# Substitutions in a nanobody directed at the Clostridium UPF0122 protein KHW57_04415

The target was the UPF0122 protein KHW57_04415 from Clostridium sp.

Target sequence: MEEFIYYNELYDIYKPLLTIKQQQYFEEYYYNNLSLSEISENYDISRNAISKQINVIRDKLKDYENKLNLHTKKEKIYKALESTSDHAVAEIIKNII

Starting nanobody, numbered sequentially along the chain: QVQLQESGGGLEQAGDSLRLSCAASGLSSFYSPNGWFRQAPGKEREFVAYIKSSGGFTYYTNSVKGRFTISRDNAKNTVYLQMNSLKPEDTAVYYCARILILGENDKLEVEIYWGQGTQVTVSS

Here is the predicted structure of the unmutated complex.
């Protein structure tokens, strides 16, 4: 549960750094809840190749976060904003980051 | 502190449907709800469903998969749980949640902000 949620939170931020094919594989597996076998049939590649690509994608997402910390920084900023009374400014900041 | 308010609980018969809602209270709330948990009498609170803030990704505990659907309305900062084909085993207090997961030193740290809970009772 926690790992599935975490990688999906990272994907929202780092999706543009992945290739289009990597984006497709990730979304089929996580968004459409397809099995490796179903993705294998849909994209005409072996189950082992899809499994390896999902692992490569996970490793890339974790590496981007280790280097850039954008997910962590975003959540810390959201936490800091919960103490402000200026809702309009806080919503602007939330929408930028 | 984030405050989440559930609504829509009640008494249902097995096989019936019920829809729960959860909204963040106050104009200053910045944490969108993104999940549901439940706690049956004498049991520990268990995960039910999660939805990403952008939509698209959902995740369910196995016992509700195919029967429950989580959805969201971002304009209203509201999350929903549609519960179909209810069973007596679904009887619990249902808690809306904001689930936050951070990676630090190759370990996941989980922080959860809880709602107040709404009772769902399913009779046979």

All structures and binding outcomes below were predicted computationally, and none was measured.

## 1. F30K and G56D

With F30K and G56D, the binder's predicted hold on the target loosened. Phe30 in CDR1 had rested against target Ala90 and made a backbone hydrogen bond to target Lys94, while Gly56 in CDR2 had grazed target Tyr31. The variant could not be placed reliably, leaving the cause unresolved.

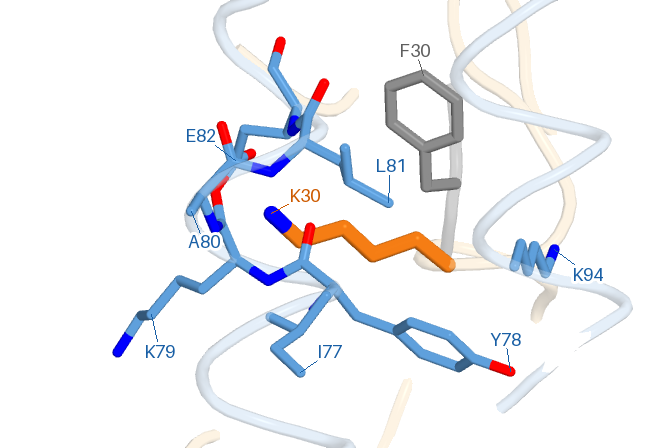
F30K near target Leu81 and Lys94, with the variant laid onto the earlier pose, the old side chain gray, the new one orange and target residues blue. In every panel, a dashed line is a polar contact in that particular model; only those that persist from model to model count as bonds in the text.

## 2. F30K and S54G

Predicted binding strength with F30K and S54G was lower than for the starting design. Glycine lacks the hydroxyl with which Ser54 in CDR2 could hydrogen-bond to target Asp12, but the binding geometry was too uncertain to blame either substitution.

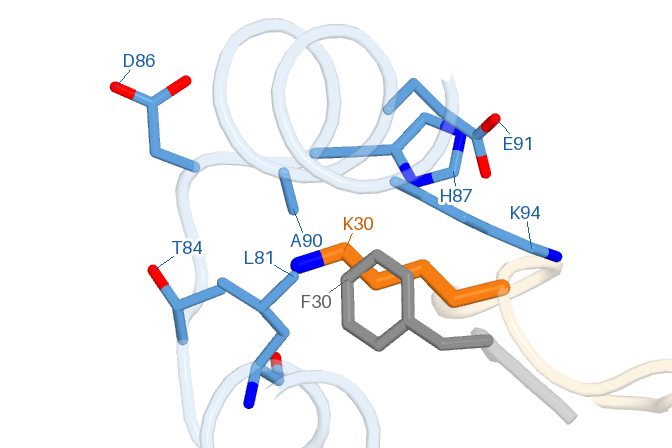
F30K near target Ala90, Glu91 and Lys94, with the variant laid onto the earlier pose.

## 3. I101H and E111Q

According to the prediction, the I101H and E111Q variant bound worse than the starting design. In CDR3, Ile101 had nestled against target Glu2, Ile5 and Tyr6, and Glu111 had formed a salt bridge with target Lys79. Polar histidine may have suited that largely nonpolar contact poorly, although no dependable pose emerged to support this.

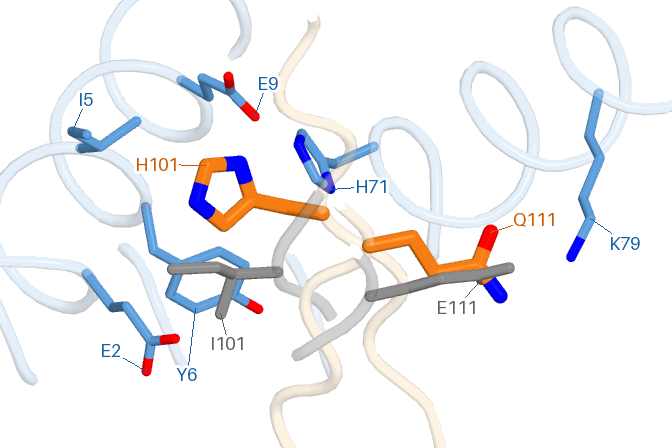
I101H and E111Q with target Glu2, Ile5, Tyr6 and Lys79.

## 4. Y31K, R98Y and L100Y

When Y31K, R98Y and L100Y were applied, predicted binding persisted about unchanged. In CDR1, Tyr31 had lain against target Tyr78, Lys79 and Glu82. Lys31 kept the first contact and took over the salt bridge to target Glu75 from CDR3's Arg98. Tyr100 added packing against target Lys79, but backbone hydrogen bonds to target His71 and Tyr6 disappeared. Gains and losses may have cancelled.

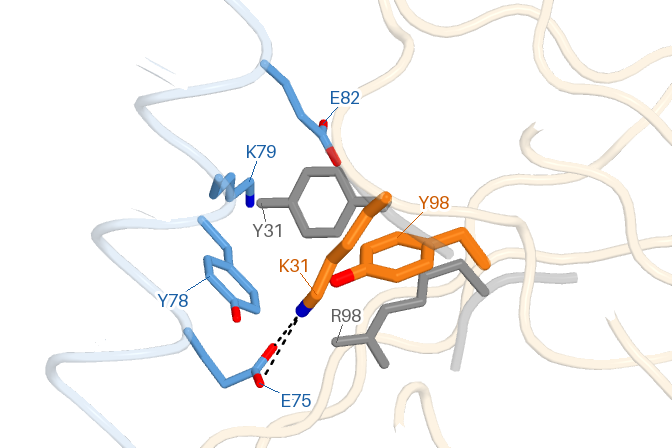
Y31K and R98Y with target Glu75, Tyr78, Lys79 and Glu82.

## 5. Y31S and D106N

The Y31S and D106N changes seemed to do little for predicted binding. Ser31 traded the tyrosine's broad packing for a hydrogen bond and close contact with target Glu82, suggesting that the ring was dispensable. Asn106 in CDR3 only brushed target Asn66.

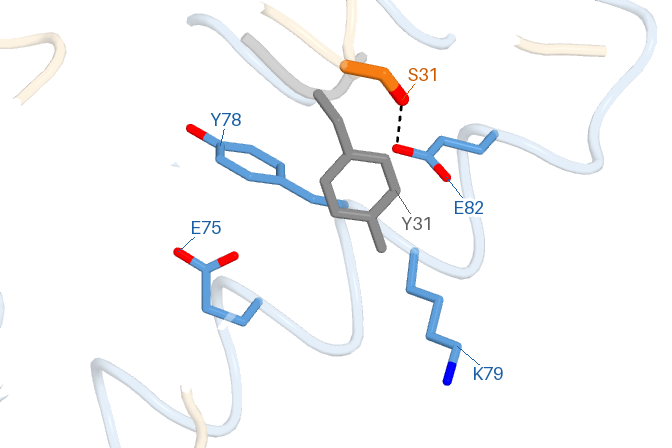
Y31S with target Tyr78, Lys79 and Glu82.

## 6. Y31V and I112Y

The binder with Y31V and I112Y was predicted to outbind the starting design and became the best design so far. Val31 retained only the packing against target Glu82, while Tyr112 in CDR3 lightly touched target Met1 and Glu2, where isoleucine had made no lasting contact. These sparse contacts did not explain the gain, and neither substitution was tested alone.

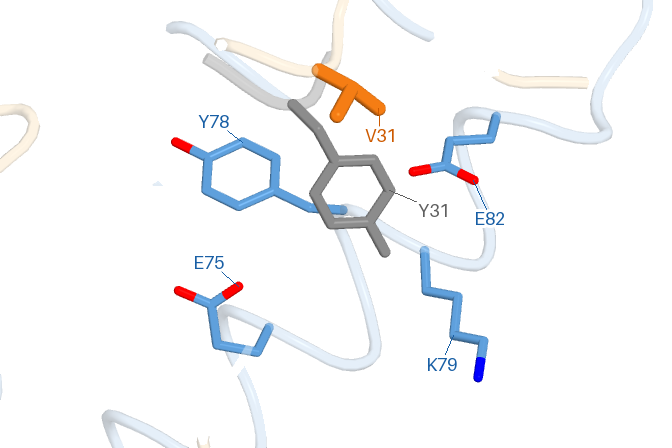
Y31V with target Tyr78, Lys79 and Glu82.

## 7. G103S and L108F

With G103S and L108F, the predicted hold on the target was essentially unchanged. In CDR3, Ser103 hydrogen-bonded to target Tyr6 and, through its backbone, to target Thr72. Phe108 covered target Glu2, Glu3 and Tyr6, as leucine had. The extra bonds brought no evident benefit, perhaps because they merely replaced bonds to water.

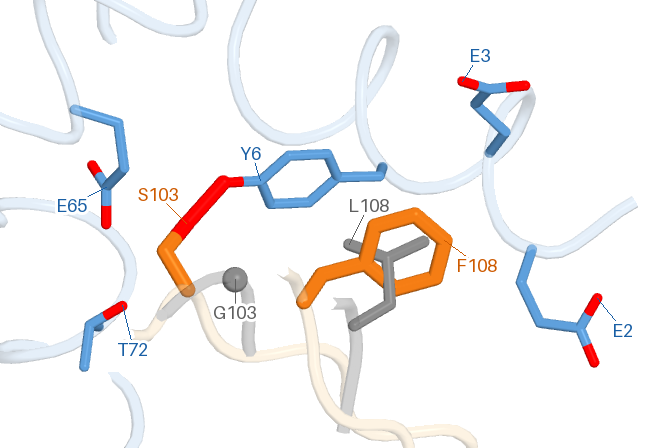
L108F and G103S with target Glu2, Glu3, Tyr6 and Thr72.

## 8. L100I and I101V

Predicted binding strength with L100I and I101V was higher than for the best design so far, and both were carried forward. Ile100 still lay against target Glu75. Val101 preserved the packing on target Glu2, Ile5 and Tyr6 and the backbone hydrogen bond to target His71, against which the binder's Leu102 now also settled. The slightly reshaped hydrophobic pair may have seated CDR3 more closely.

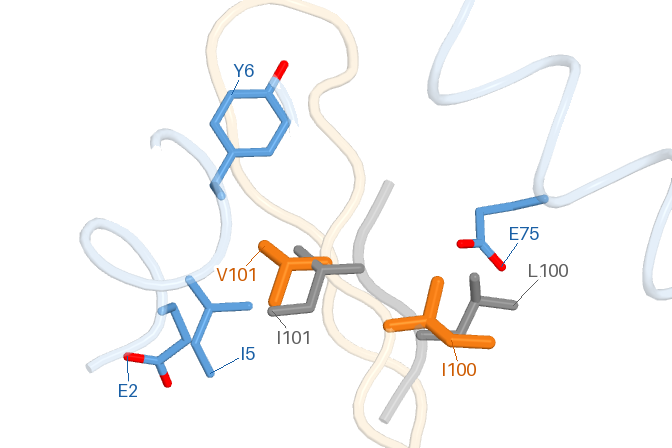
I101V and L100I with target Glu2, Ile5, Tyr6 and Glu75.

## 9. F30K and F57H

According to the prediction, the F30K and F57H variant bound worse than the best design so far. Lys30 stayed against target Ala90 and Lys94 but lost the phenylalanine's contact with target Leu81. In CDR2, Phe57 had spanned target Phe4, Asn8, Tyr30 and Tyr31, whereas His57 reached only the last. The smaller, more polar ring probably fitted this aromatic patch less well, though its effect was not isolated.

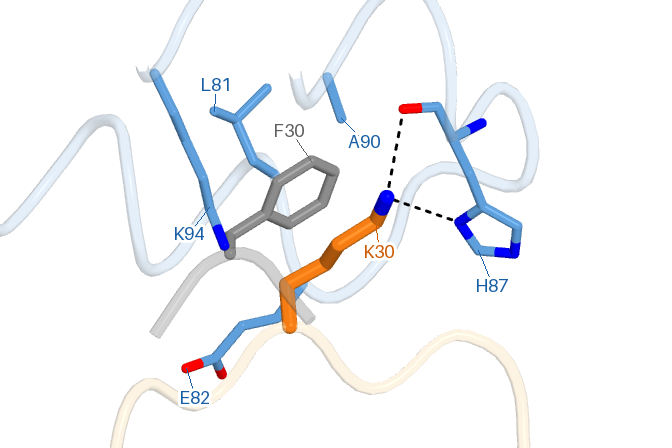
F30K near target Leu81, Ala90 and Lys94, with the old binder laid onto the new pose.

## 10. Y50M and Y113L

When Y50M and Y113L were applied, predicted binding weakened. Met50 in CDR2 kept the packing against target Ile5 but could not reproduce the tyrosine's hydrogen bond to target Glu9, and the binder's Lys52 lost a bond to target Asn8. Leu113 in CDR3 gave up only faint contacts with target Lys79 and Glu82, making position 50 the likelier cause.

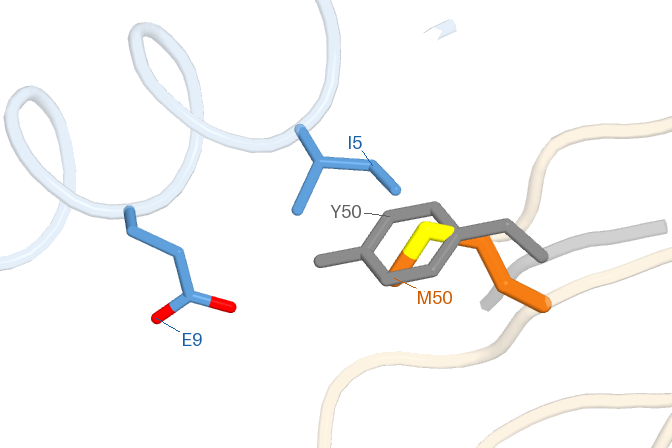
Y50M with target Ile5 and Glu9.

## 11. Y50L and Y113E

The Y50L and Y113E changes seemed to hurt predicted binding. Leu50 likewise touched target Ile5 without bonding to target Glu9, and the binder's Lys52 lost its hydrogen bonds to target Asn8. Glu113 also brought negative charge close to target Glu82. The repeated decline suggested that hydrophobic packing alone was insufficient at position 50.

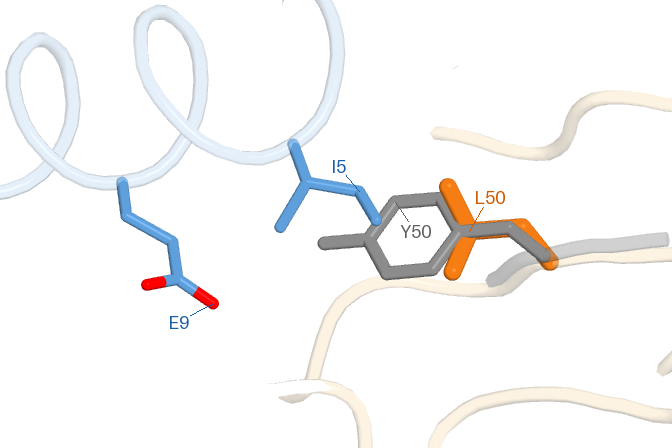
Y50L with target Ile5 and Glu9.

## 12. E111D and Y113D

The binder with E111D and Y113D roughly matched the best design so far in predicted binding. The shorter Asp111 lost the salt bridge to target Lys79, and Asp113 sat near the like-charged target Glu82. Tolerance of both suggested that this edge contributed little, and pointed further to Tyr50 as the important loss in the preceding designs.

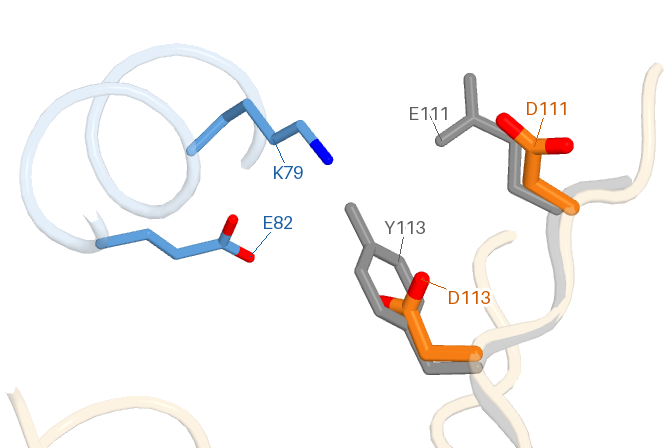
Y113D and E111D with target Lys79 and Glu82.

## 13. S54V and D106Y

With S54V and D106Y, the predicted hold on the target loosened. Val54 lost the serine's hydrogen bond to target Asp12, while Tyr106 gained packing against target Asn66. A nonpolar branch may be a poor neighbour for a carboxylate, although the tyrosine could also have been responsible.

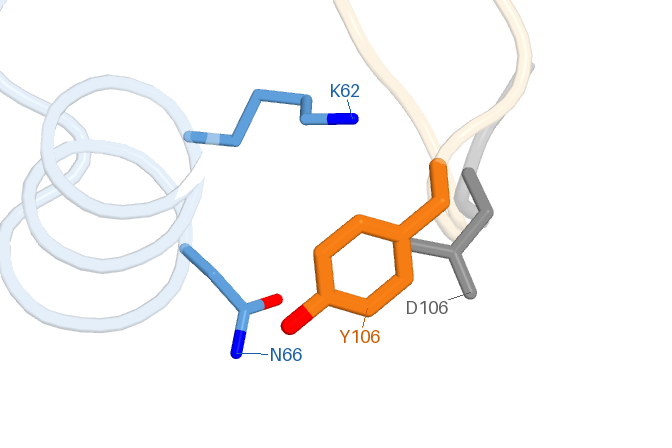
D106Y with target Lys62 and Asn66.

## 14. S28P, F57G and I99F

Predicted binding strength with S28P, F57G and I99F was lower than for the best design so far. Pro28 in CDR1 gained contact with target His87, and Phe99 in CDR3 met target Ile5 as isoleucine had. Gly57, however, left the target's aromatic patch uncovered, which, as with histidine, was the most plausible cost.

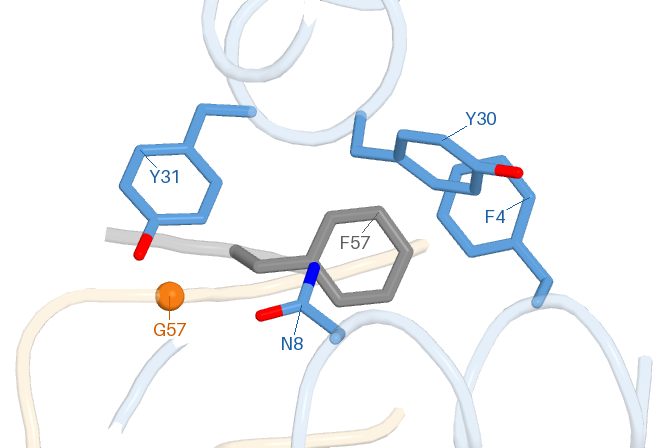
F57G with target Phe4, Asn8, Tyr30 and Tyr31.

## 15. S29V and G103R

According to the prediction, the S29V and G103R variant bound much like the best design so far. Val29 in CDR1 lost a backbone hydrogen bond to target Lys94. Arg103 extended along target Tyr6 and Lys62, where repulsion from the lysine may have offset the added packing.

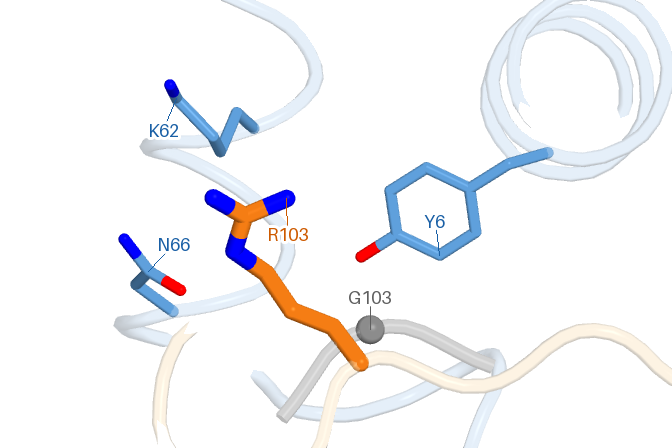
G103R with target Tyr6, Lys62 and Asn66.

## 16. Y59E and V101I

When Y59E and V101I were applied, predicted binding weakened. Tyr59 in CDR2 had covered target Met1 and Phe4, but Glu59 scarcely reached the latter. Ile101 made the same contacts as valine, yet the binder's Phe57, Ile99 and Leu102 lost packing against target Phe4, Ile5 and His71, respectively. Either the charge beside a hydrophobic surface or the return to isoleucine could have contributed.

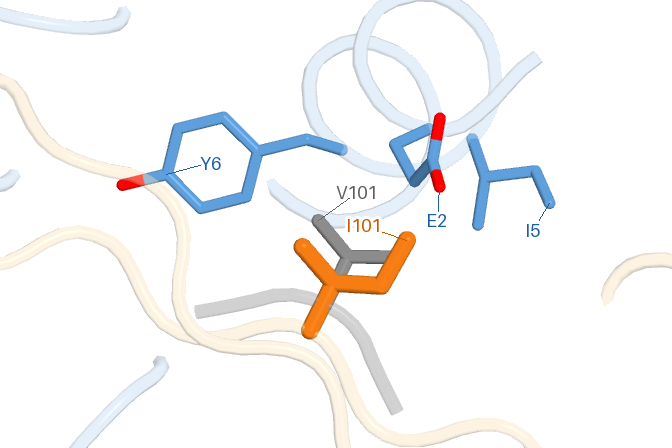
V101I with target Glu2, Ile5 and Tyr6.

## 17. V31I and S54R

The V31I and S54R changes seemed to make little difference to predicted binding. Ile31 leaned more fully on target Glu82. Arg54 only skimmed target Asp12, forming no salt bridge, and the binder's Lys52 lost its bonds to target Asn8. The serine's hydrogen bond thus appeared dispensable here, perhaps because arginine, unlike glycine or valine, kept a polar side chain near the acid.

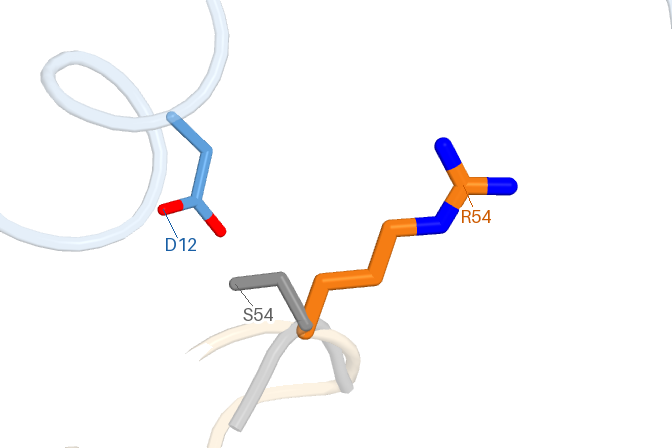
S54R with target Asp12.

## 18. S28L and R98K

The binder with S28L and R98K was predicted to perform about as well as the best design so far. Leu28 gained contact with target His87, while Lys98 failed to keep the arginine's salt bridge to target Glu75. Either the effects balanced or both were small.

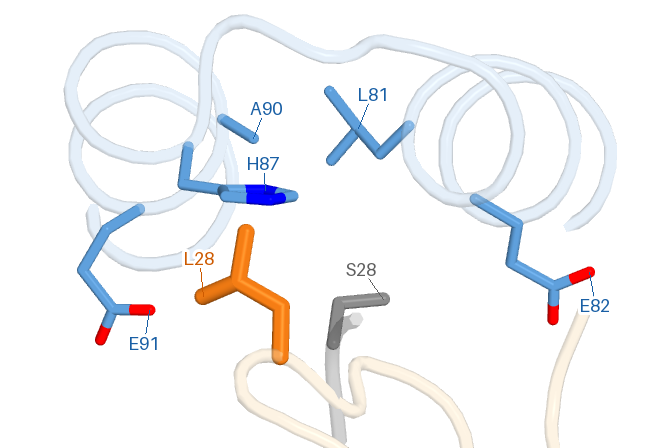
S28L with target Leu81, Glu82 and His87.

## 19. F30K, K52S and E104V

With F30K, K52S and E104V, the predicted hold on the target tightened, and all three were retained. Lys30 left target Leu81 and Ala90 and formed a salt bridge with target Glu91. Ser52 surrendered the lysine's salt bridge to target Asp12 and hydrogen bonds to target Asn8 and Tyr31, but the neighbouring Ser53 gained hydrogen bonds to target Glu9 and Asp12. Val104 in CDR3 made no lasting contact. Removing the long lysine may have let CDR2 approach more closely. No substitution was isolated, and because F30K had also appeared in poorer designs, any benefit from it probably depended on context.

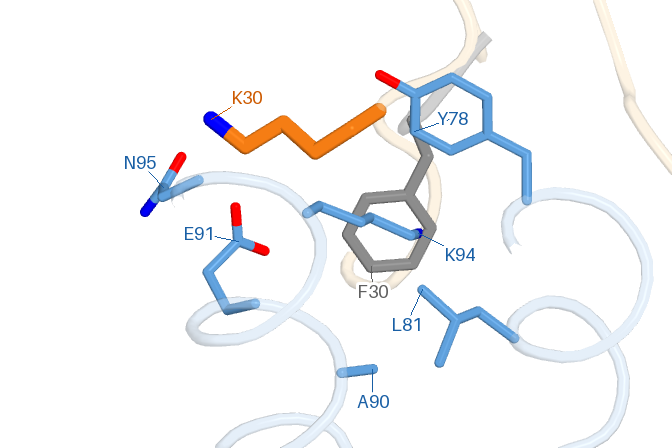
F30K with target Leu81, Ala90, Glu91 and Lys94.

## The best design and what the target favoured

The best design carried F30K, Y31V, K52S, L100I, I101V, E104V and I112Y. It had a confidently modelled interface and was predicted to bind far better than the starting nanobody.

Final sequence: QVQLQESGGGLEQAGDSLRLSCAASGLSSKVSPNGWFRQAPGKEREFVAYISSSGGFTYYTNSVKGRFTISRDNAKNTVYLQMNSLKPEDTAVYYCARIIVLGVNDKLEVEYYWGQGTQVTVSS

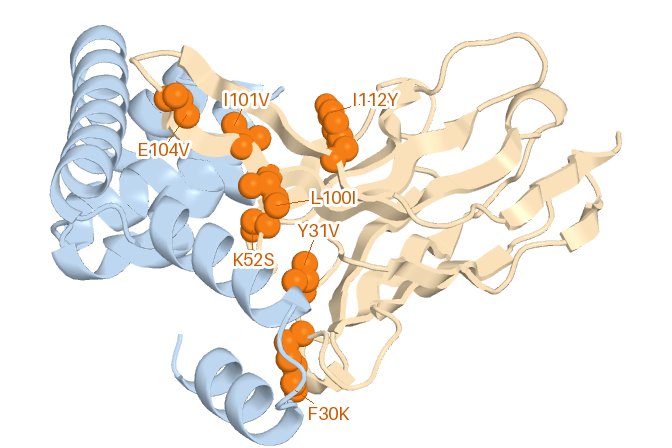
The final complex, with the target pale blue, the binder pale orange and side chains that differ from the start as orange spheres.

Although substitutions were always tested in groups, the predictions favoured a binder anchored around the target's N-terminal helix. In CDR2, they favoured Phe57 on the aromatic patch of target Phe4, Tyr30 and Tyr31, Tyr59 over target Met1 and Phe4, and Tyr50 both covering target Ile5 and bonding to target Glu9. Serines at binder positions 52 to 54 suited the stretch around target Glu9 and Asp12. In CDR3, aliphatic residues at positions 99 to 102, including Ile100 and Val101, fitted against target Ile5, Tyr6, His71 and Glu75.

At the periphery, the best design placed Lys30 beside target Glu91, while binder positions 31, 98, 103, 111 and 113 tolerated varied chemistry, and added contacts alone did not assure a gain. The predictions argued against aliphatic replacements for the binder's Tyr50 and histidine or glycine for its Phe57. More tentatively, they disfavoured glutamate at 59, glycine or valine at 54, and histidine at 101.